# Side-chain swaps in a nanobody against CDC27

The target is cell division cycle protein 27 homolog (CDC27).

Target sequence, possibly one domain of the protein: MATKEELYDQALTHFGNNELETAVTAFNMLVEQYPNDVDGHIGLGHAYERMGRYDDAIEAIKKAIEVDPNDPLNYTSLSMCYQRKGMIQEAEDAMAKSHQLQTGT

Starting nanobody, numbered sequentially along the chain: QVQLVESGGGVVQPGRSLRLSCAASGFTLYVFLMGWYRQAPGKQRELVAYILSRDSRIRYADSVKGRFTISRDNSKNTMYLQMNSLKPEDTAVYYCARLFSEDLSEAYWGQGTQVTVSS

Structure prediction before any mutation:
């Protein structure tokens, strides 16, 4: 049985090699076994986004936000998905939230 | 125009150190998941390390844990990989990458810097 770290490293390796369905499989295994791992949810979201599955991507990224609502990357990632769907106002709102969180530190 | 430029590679003997740099332009490095990959001849790229905002989420491949350190200088928009106790199996072209981006083009990867560890 693969550890959390093994699944994540495998998923990112496949993602970096543009093997997106394999990356999604690995990220799905990760979030099924570790549902509070924000990295798994955000990775799944980006794998879906790169496949052009934008609604699936947004769903996964929103789960990452549920786990960690204070991480600016999650909102930057959400903004990117909205941009890909042509939802400009939503993208701007998400990016504004990301910037708000960055300046709070 | 997104651009990543790696530097700091070279030829070194086992046990020595190198520091790789990845200078980013056309985007703010801080808001993206950034990582280092390496590719030895005839092999698939493998993840070496990644870093997210403020060093709070850093992970390393098992083969480099305890030897390599990833870091970032946001004022210089530059990411670093400090490689200590180098081994022959670390020989590869090292790439920095902007992970999780909108575009799948090679602009998300640097050109690579060669690291060769040999007696």

Every structure and outcome here is computed, not measured.

## 1. A107V

The nanobody's Ala107, in the CDR3 loop, has no consistent contact with the target. Is swapping it for valine harmful or helpful?

Helpful, apparently, and by a wide predicted margin. Val107 rests against target Phe15, probably because its extra methyl groups reach a ring that alanine cannot. Elsewhere, binder Leu47 meets target Thr13, and binder Arg54 forms a salt bridge with target Asp68. This variant becomes the parent sequence, the one that new swaps are made in and compared with.

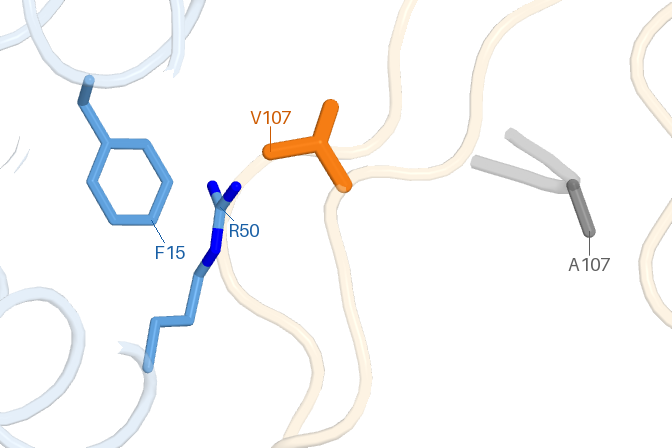
A107V near target Phe15 and Arg50, with the old binder laid onto the new pose, the old side chain gray, the new one orange and target residues blue. Each close-up shows one of several predicted models, with close polar atoms joined by dashes; the discussion ignores those that don't recur across predictions.

## 2. F100D

Phe100 in CDR3 nestles among target Leu12, Phe15, Ile42, Gly43 and His46. With aspartate there, is the variant better, worse or tied?

Far worse in the prediction, so Phe100 stays. No reliable binding arrangement emerges. A short, charged side chain likely fills this largely nonpolar patch poorly, and it is costly to strip of water.

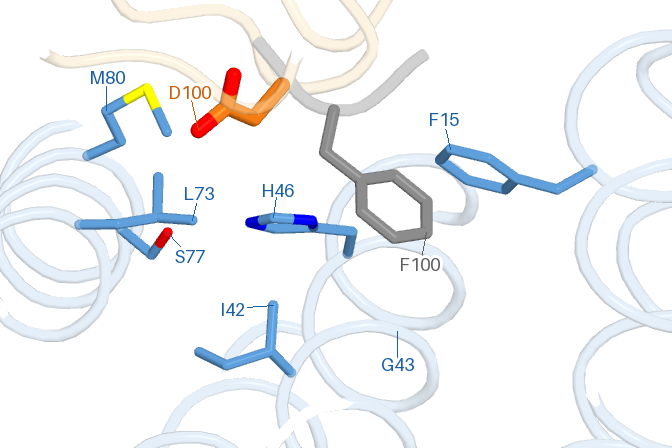
F100D with target Phe15, Ile42, Gly43, His46 and nearby residues.

## 3. R57K

Arg57 in CDR2 forms a salt bridge with target Asp39. Does lysine in its place make the complex less stable?

No, predicted stability is about the same, and the swap is not kept. Lys57 retains the charge but finds no lasting partner. The bridge from binder Arg54 to target Asp68 also goes, while binder Gln44 gains contact with target Asn17. The tie suggests that neither bridge is essential.

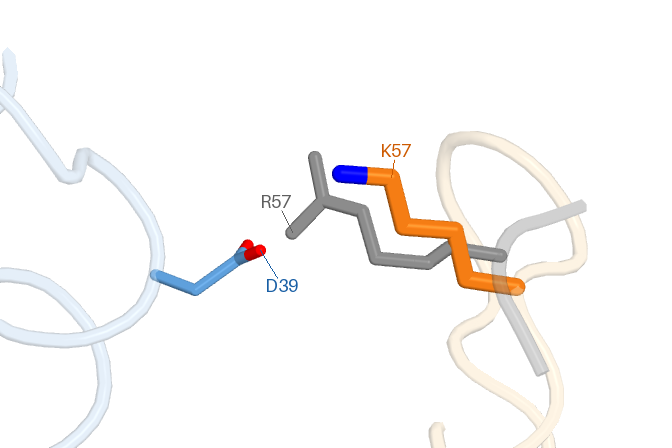
R57K beside target Asp39.

## 4. F100I/D103F

In CDR3, Phe100 covers the target patch around Phe15 and Gly43, while Asp103 only grazes target Met80 and Arg84. Is changing them to isoleucine and phenylalanine, respectively, harmful or helpful?

Very harmful, the prediction says, and both swaps are dropped. The nanobody cannot be placed with confidence. Branched isoleucine may be a poor substitute for a flat ring, but either swap could be responsible.

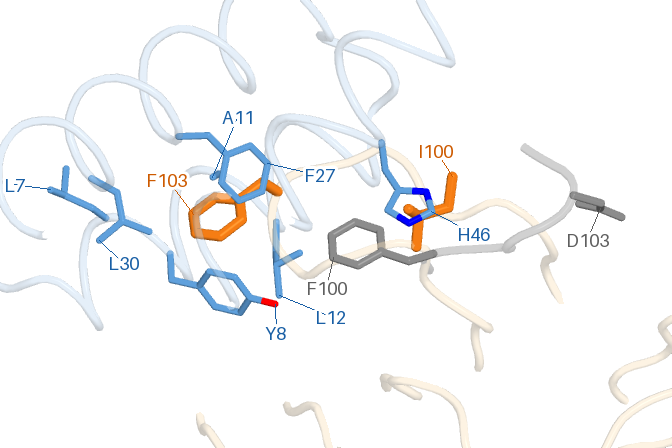
F100I/D103F laid onto the parent's pose, with target residues including Tyr8, Leu12, Phe27 and His46.

## 5. L52F

Leu52 in CDR2 just brushes target Tyr8 and Asp39. Does phenylalanine come out better, worse or level?

Better, as modelled, and L52F joins the parent sequence. Phe52 lies against both target residues, so the larger ring plausibly closes a gap that leucine leaves. Binder Gln44 also picks up target Asn17, while binder Arg54 loses its bridge to target Asp68.

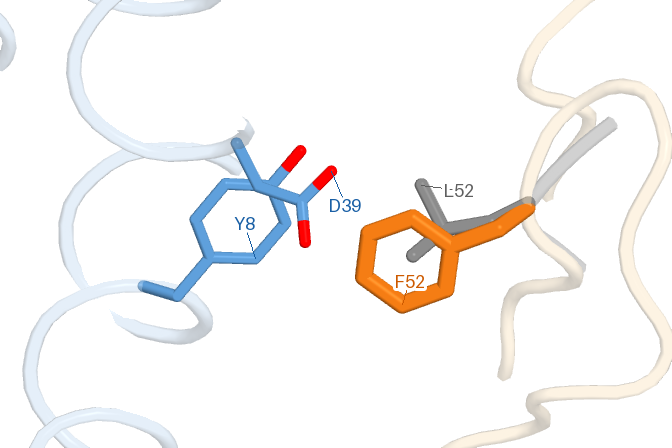
L52F with target Tyr8 and Asp39.

## 6. F52S/L104Y

Binder Phe52 now touches target Tyr8 and Asp39, and Leu104 in CDR3 leans on target Glu49. Do serine at 52 and tyrosine at 104 make the association less stable?

Yes, it is predicted to be much less stable, and neither swap is kept. Tyr104 reaches target Met80, but Ser52 loses touch with the target. Target Asp9 also loses a hydrogen bond from binder Tyr50 and a salt bridge from binder Arg59. The missing ring at 52 is a plausible cause, though this pair cannot isolate it.

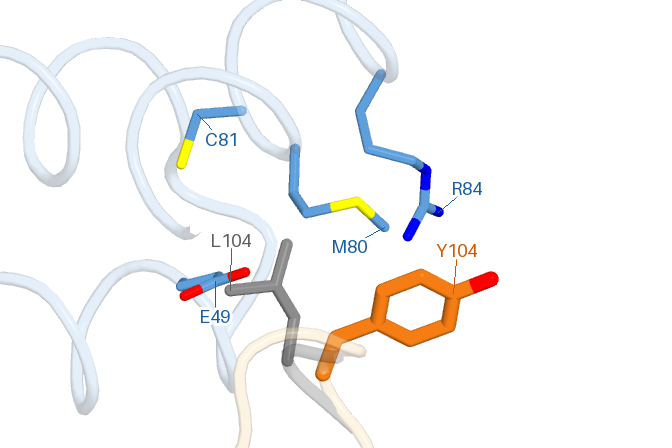
L104Y with target Glu49, Met80, Cys81 and Arg84.

## 7. R57I

Binder Arg57 still pairs with target Asp39. Is a nonpolar isoleucine here harmful or helpful?

Strongly harmful, by the prediction, so the parent sequence stands. There is no trustworthy complex to inspect. Since lysine gives up the same salt bridge at no clear cost, the trouble may be isoleucine itself, whose greasy, branched side chain could suit this part of CDR2 poorly.

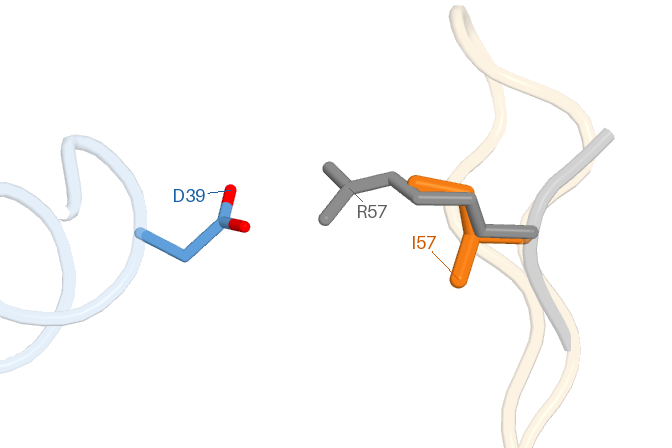
R57I laid onto the parent's pose, near target Asp39.

## 8. Y50F

Tyr50 in CDR2 sets its ring against target Tyr8 and Leu12 and hydrogen-bonds to target Asp9. Is phenylalanine, which lacks only the hydroxyl, better, worse or a tie?

Far worse, as computed, and Tyr50 stays. The ring contacts survive, but the hydrogen bond is gone, and binder Leu99 slips off target Leu12. The hydroxyl seems to matter as a partner for the Asp9 carboxylate.

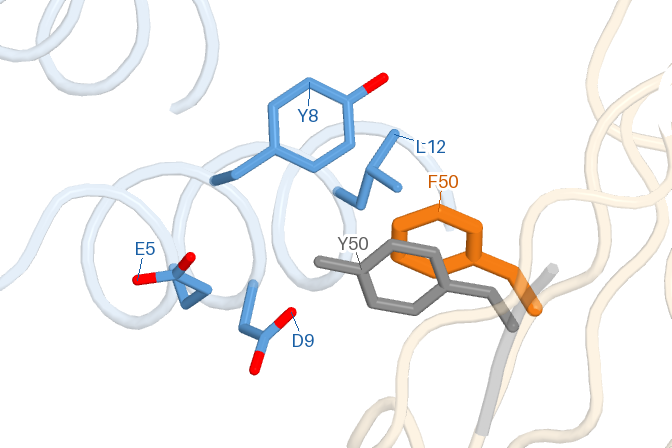
Y50F with target Glu5, Tyr8, Asp9 and Leu12.

## 9. R59S

Arg59 in CDR2 lies along target Glu5 and forms a salt bridge with target Asp9. Does serine destabilize the complex?

Yes, predicted stability falls sharply, and the swap is discarded. Ser59 hydrogen-bonds to Asp9, but a small neutral group probably cannot replace a positive charge on this acidic stretch of helix. Binder Arg57 also ends up near the like-charged target Lys4, and binder Gln44 leaves target Asn17. New backbone hydrogen bonds from CDR3 to target His46 and Ser77 do not make up the loss.

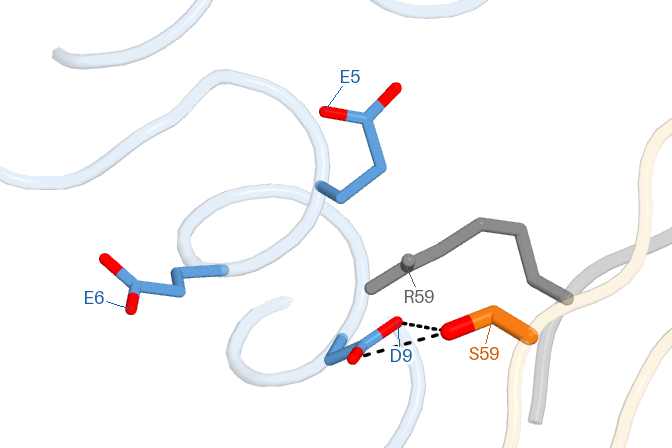
R59S with target Glu5, Glu6 and Asp9.

## 10. E102L

Glu102 in CDR3 rests on target Thr76. Does leucine hurt or help?

It hurts, according to the prediction, so Glu102 remains. Leu102 touches target Leu73 instead, and binder Gln44 loses target Asn17. Two leucines meeting would normally look favorable, so the contacts do not readily explain this result.

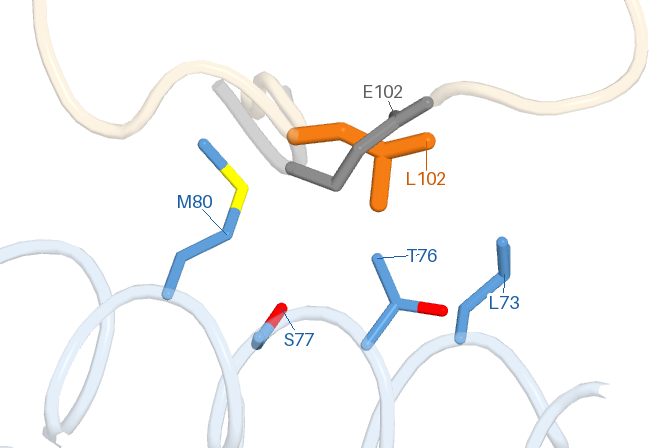
E102L with target Leu73, Thr76, Ser77 and Met80.

## 11. R59G

Glycine removes the whole side chain that binder Arg59 extends to target Glu5 and Asp9. Better, worse or a tie?

Much worse in the model, and the parent sequence is unchanged. Gly59 hardly reaches Glu5, and binder Tyr50 loses its hydrogen bond to Asp9. Salt bridges appear from binder Arg57 to target Asp37 and from binder Lys65 to target Glu5, without rescuing the variant. As with serine, the likely cost is losing a long, well-placed positive side chain.

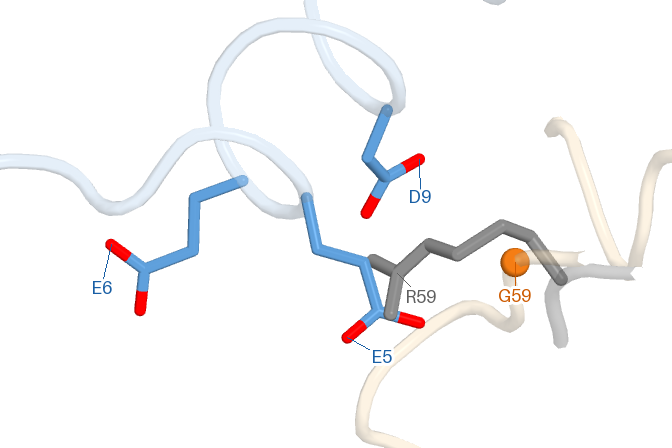
R59G with target Glu5, Glu6 and Asp9.

## 12. E106D

Glu106 in CDR3 makes only glancing contact with target Arg50. Does shortening it to aspartate weaken the association?

No, computed stability hardly moves, and the swap is not carried forward. Asp106 skims Arg50 in the same way, which fits a peripheral position with its charge preserved. Added contacts from binder Leu33 to target Tyr8 and from binder Leu99 to target Phe15 bring no clear gain.

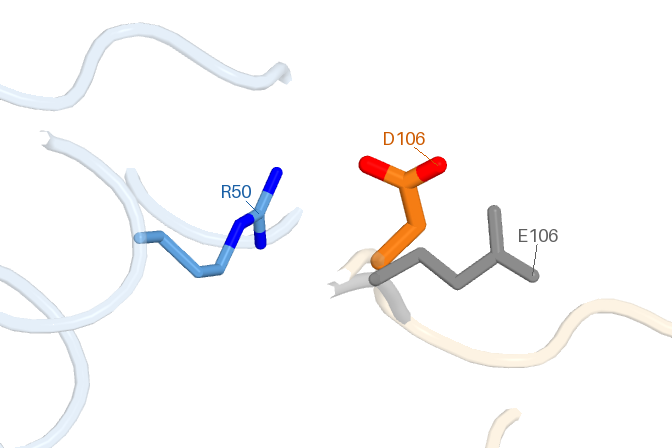
E106D beside target Arg50.

## 13. R59Y/F100M

Binder Arg59 engages target Glu5 and Asp9, while binder Phe100 occupies the patch from target Leu12 and Phe15 across to His46. Is putting tyrosine at 59 and methionine at 100 harmful or helpful?

Harmful, with a large predicted loss, and both are rejected. No convincing docked structure results. The variant gives up both a positive charge and a rigid ring at 100, and their shares of the damage cannot be separated.

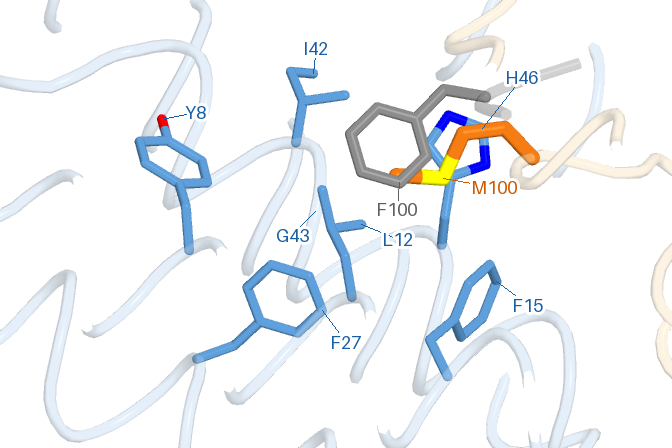
F100M with target residues including Leu12, Phe15, Ile42 and His46.

## 14. V31I

Val31 in CDR1 sits against target Leu73. Is isoleucine, one carbon larger, better, worse or tied?

Tied, near enough, in the prediction, so Val31 stays. Ile31 only grazes Leu73, while binder Arg59 gains a hydrogen bond to the backbone of target Glu5 and binder Leu99 meets target Phe15. A little extra bulk here appears to offer nothing.

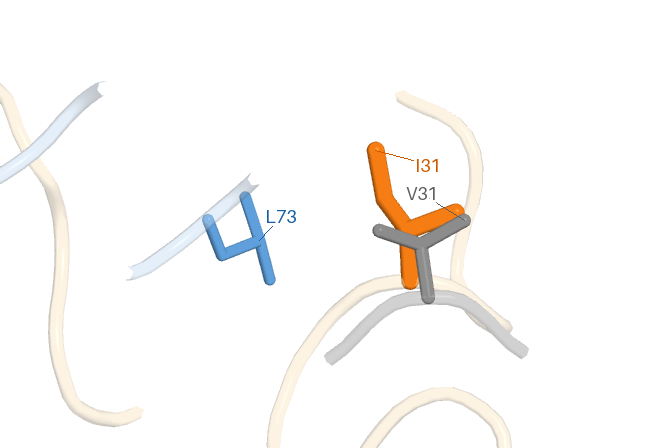
V31I beside target Leu73.

## 15. Y50W

Binder Tyr50 contacts target Tyr8 and Leu12 and donates a hydrogen bond to target Asp9. Does tryptophan make the complex less stable?

Yes, modelled stability drops, though less than with phenylalanine, and Tyr50 is retained. Trp50 keeps those interactions, hydrogen bond included, but its bulk seems to shift its neighbors. Binder Phe52 loses target Tyr8, binder Tyr37 moves from target Gly16 to Thr13, and binder Asp62 approaches the similarly negative target Glu6.

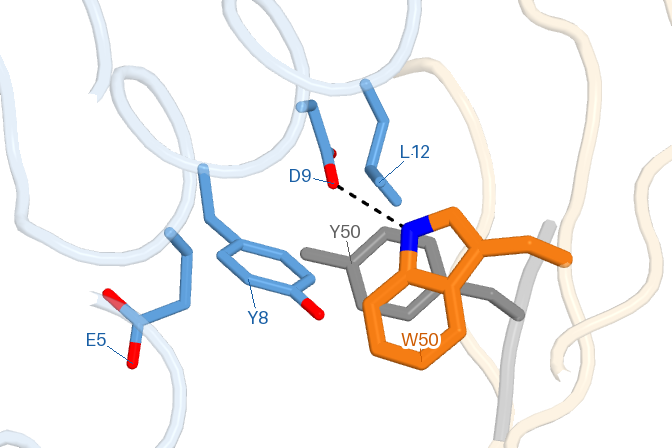
Y50W with target Glu5, Tyr8, Asp9 and Leu12.

## 16. F52G

The ring of binder Phe52 lies on target Tyr8 and Asp39. Is cutting it back to glycine harmful or helpful?

Severely harmful, as predicted, so Phe52 stays. Gly52 makes no lasting contact, and the rest of the interface is unchanged. This single swap supports the idea that position 52 needs bulk, although glycine may also loosen the loop.

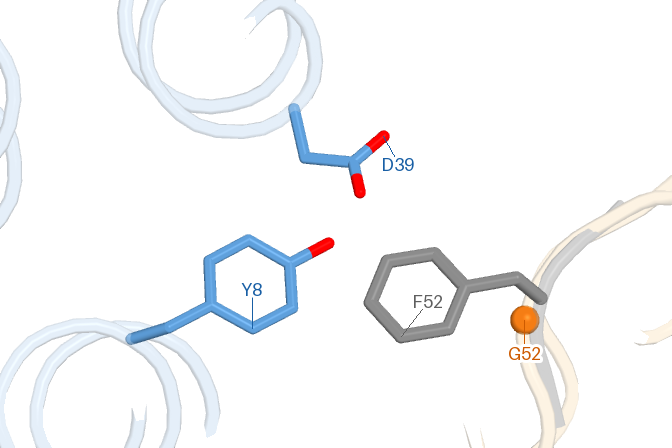
F52G with target Tyr8 and Asp39.

## 17. R57N/L104S

Binder Arg57 bridges to target Asp39, and binder Leu104 leans on target Glu49. With asparagine at 57 and serine at 104, is the variant better, worse or tied?

Far better in the prediction, and both swaps enter the parent sequence. Asn57 has no regular target partner, and Ser104 only brushes target His46. In the binder framework, Arg45 gains a hydrogen bond to target Asn17 as Gln44 leaves it, Tyr37 shifts from target Gly16 to Thr13, and Asp62 nears target Glu6. Binder Phe100 loses target Leu12.

These contacts do not explain the gain, since the same framework shifts accompany Y50W. Small polar residues may simply suit these loop positions, but neither swap can be credited alone.

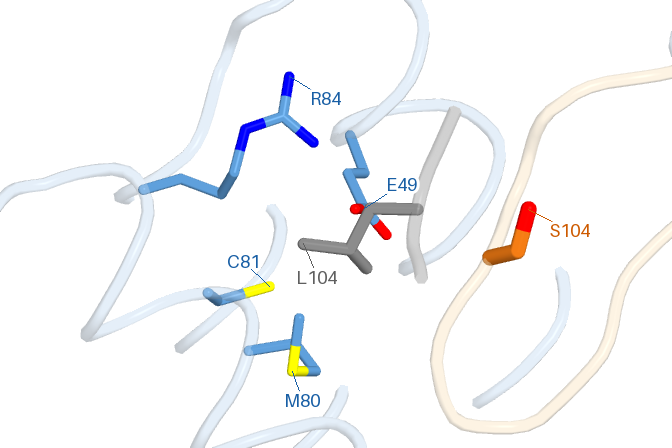
L104S with target Glu49, Met80, Cys81 and Arg84.

## 18. L33I/S105L

Leu33 in CDR1 touches target Leu12. Ser105 in CDR3 hydrogen-bonds to target His46 and Glu49 and fits against His46 and Arg50. Do isoleucine at 33 and leucine at 105 make the association less stable?

Yes, it is expected to be far less stable, and neither is kept. The prediction settles on no dependable pose. Leucine cannot make serine's side-chain hydrogen bonds and may crowd this polar site, though the altered branching at 33 could also contribute.

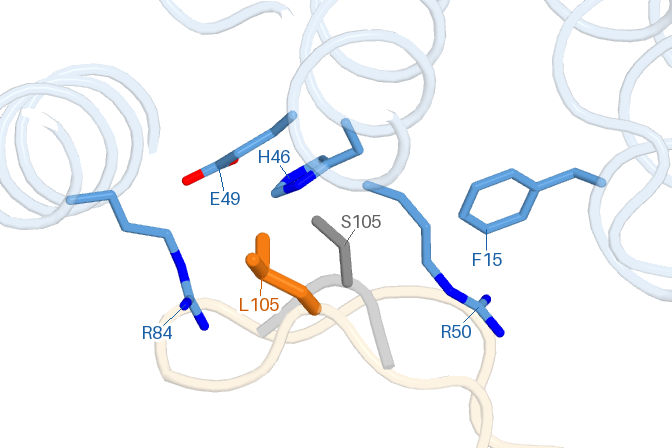
S105L with target Phe15, His46, Glu49, Arg50 and Arg84.

## The resulting design

The best design overall is variant 17, which carries L52F/R57N/L104S/A107V. Its interface is modelled with confidence, and it is predicted to be far better than the starting nanobody.

Final sequence: QVQLVESGGGVVQPGRSLRLSCAASGFTLYVFLMGWYRQAPGKQRELVAYIFSRDSNIRYADSVKGRFTISRDNSKNTMYLQMNSLKPEDTAVYYCARLFSEDSSEVYWGQGTQVTVSS

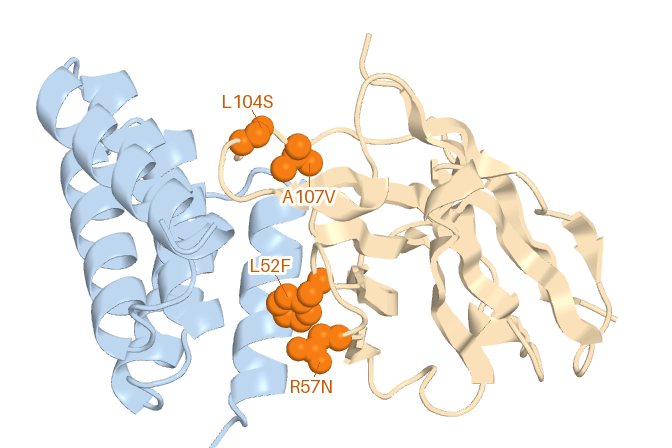
The whole final complex, with the target pale blue, the binder pale orange and side chains that differ from the start as orange spheres.

## What this target wants from a binder

The predictions favor nonpolar cover for the helical surface around target Tyr8, Leu12 and Phe15. Binder Phe100 lies on target Phe15 and His46, and every variant that replaces it fares far worse, though only aspartate is tested alone. Valine at binder position 107 reaches Phe15 where alanine falls short, and phenylalanine at 52 covers Tyr8 better than leucine. Binder Leu33, Leu47 and Leu99 gather around target Leu12, with framework residues Tyr37, Arg45 and Trp109 adding hydrogen bonds nearby.

They also favor specific partners for the target's acidic residues. Binder position 50 does best with tyrosine, which offers a ring and a hydrogen bond to target Asp9 without tryptophan's bulk. Position 59 does best with arginine, which bridges to target Asp9 in some models and to Asp39 in the final one. Binder Ser105 hydrogen-bonds to target His46 and Glu49 and looks worth keeping, although it is never changed alone.

At binder positions 57 and 104, the predictions favor asparagine and serine as a pair, and the salt bridge from 57 appears dispensable. Conservative swaps at 31 and 106 make little difference. The changes to avoid, as modelled, are removing the rings at 52 or 100, the hydroxyl at 50 or the arginine at 59, and placing a greasy side chain such as isoleucine at 57 or leucine at 102.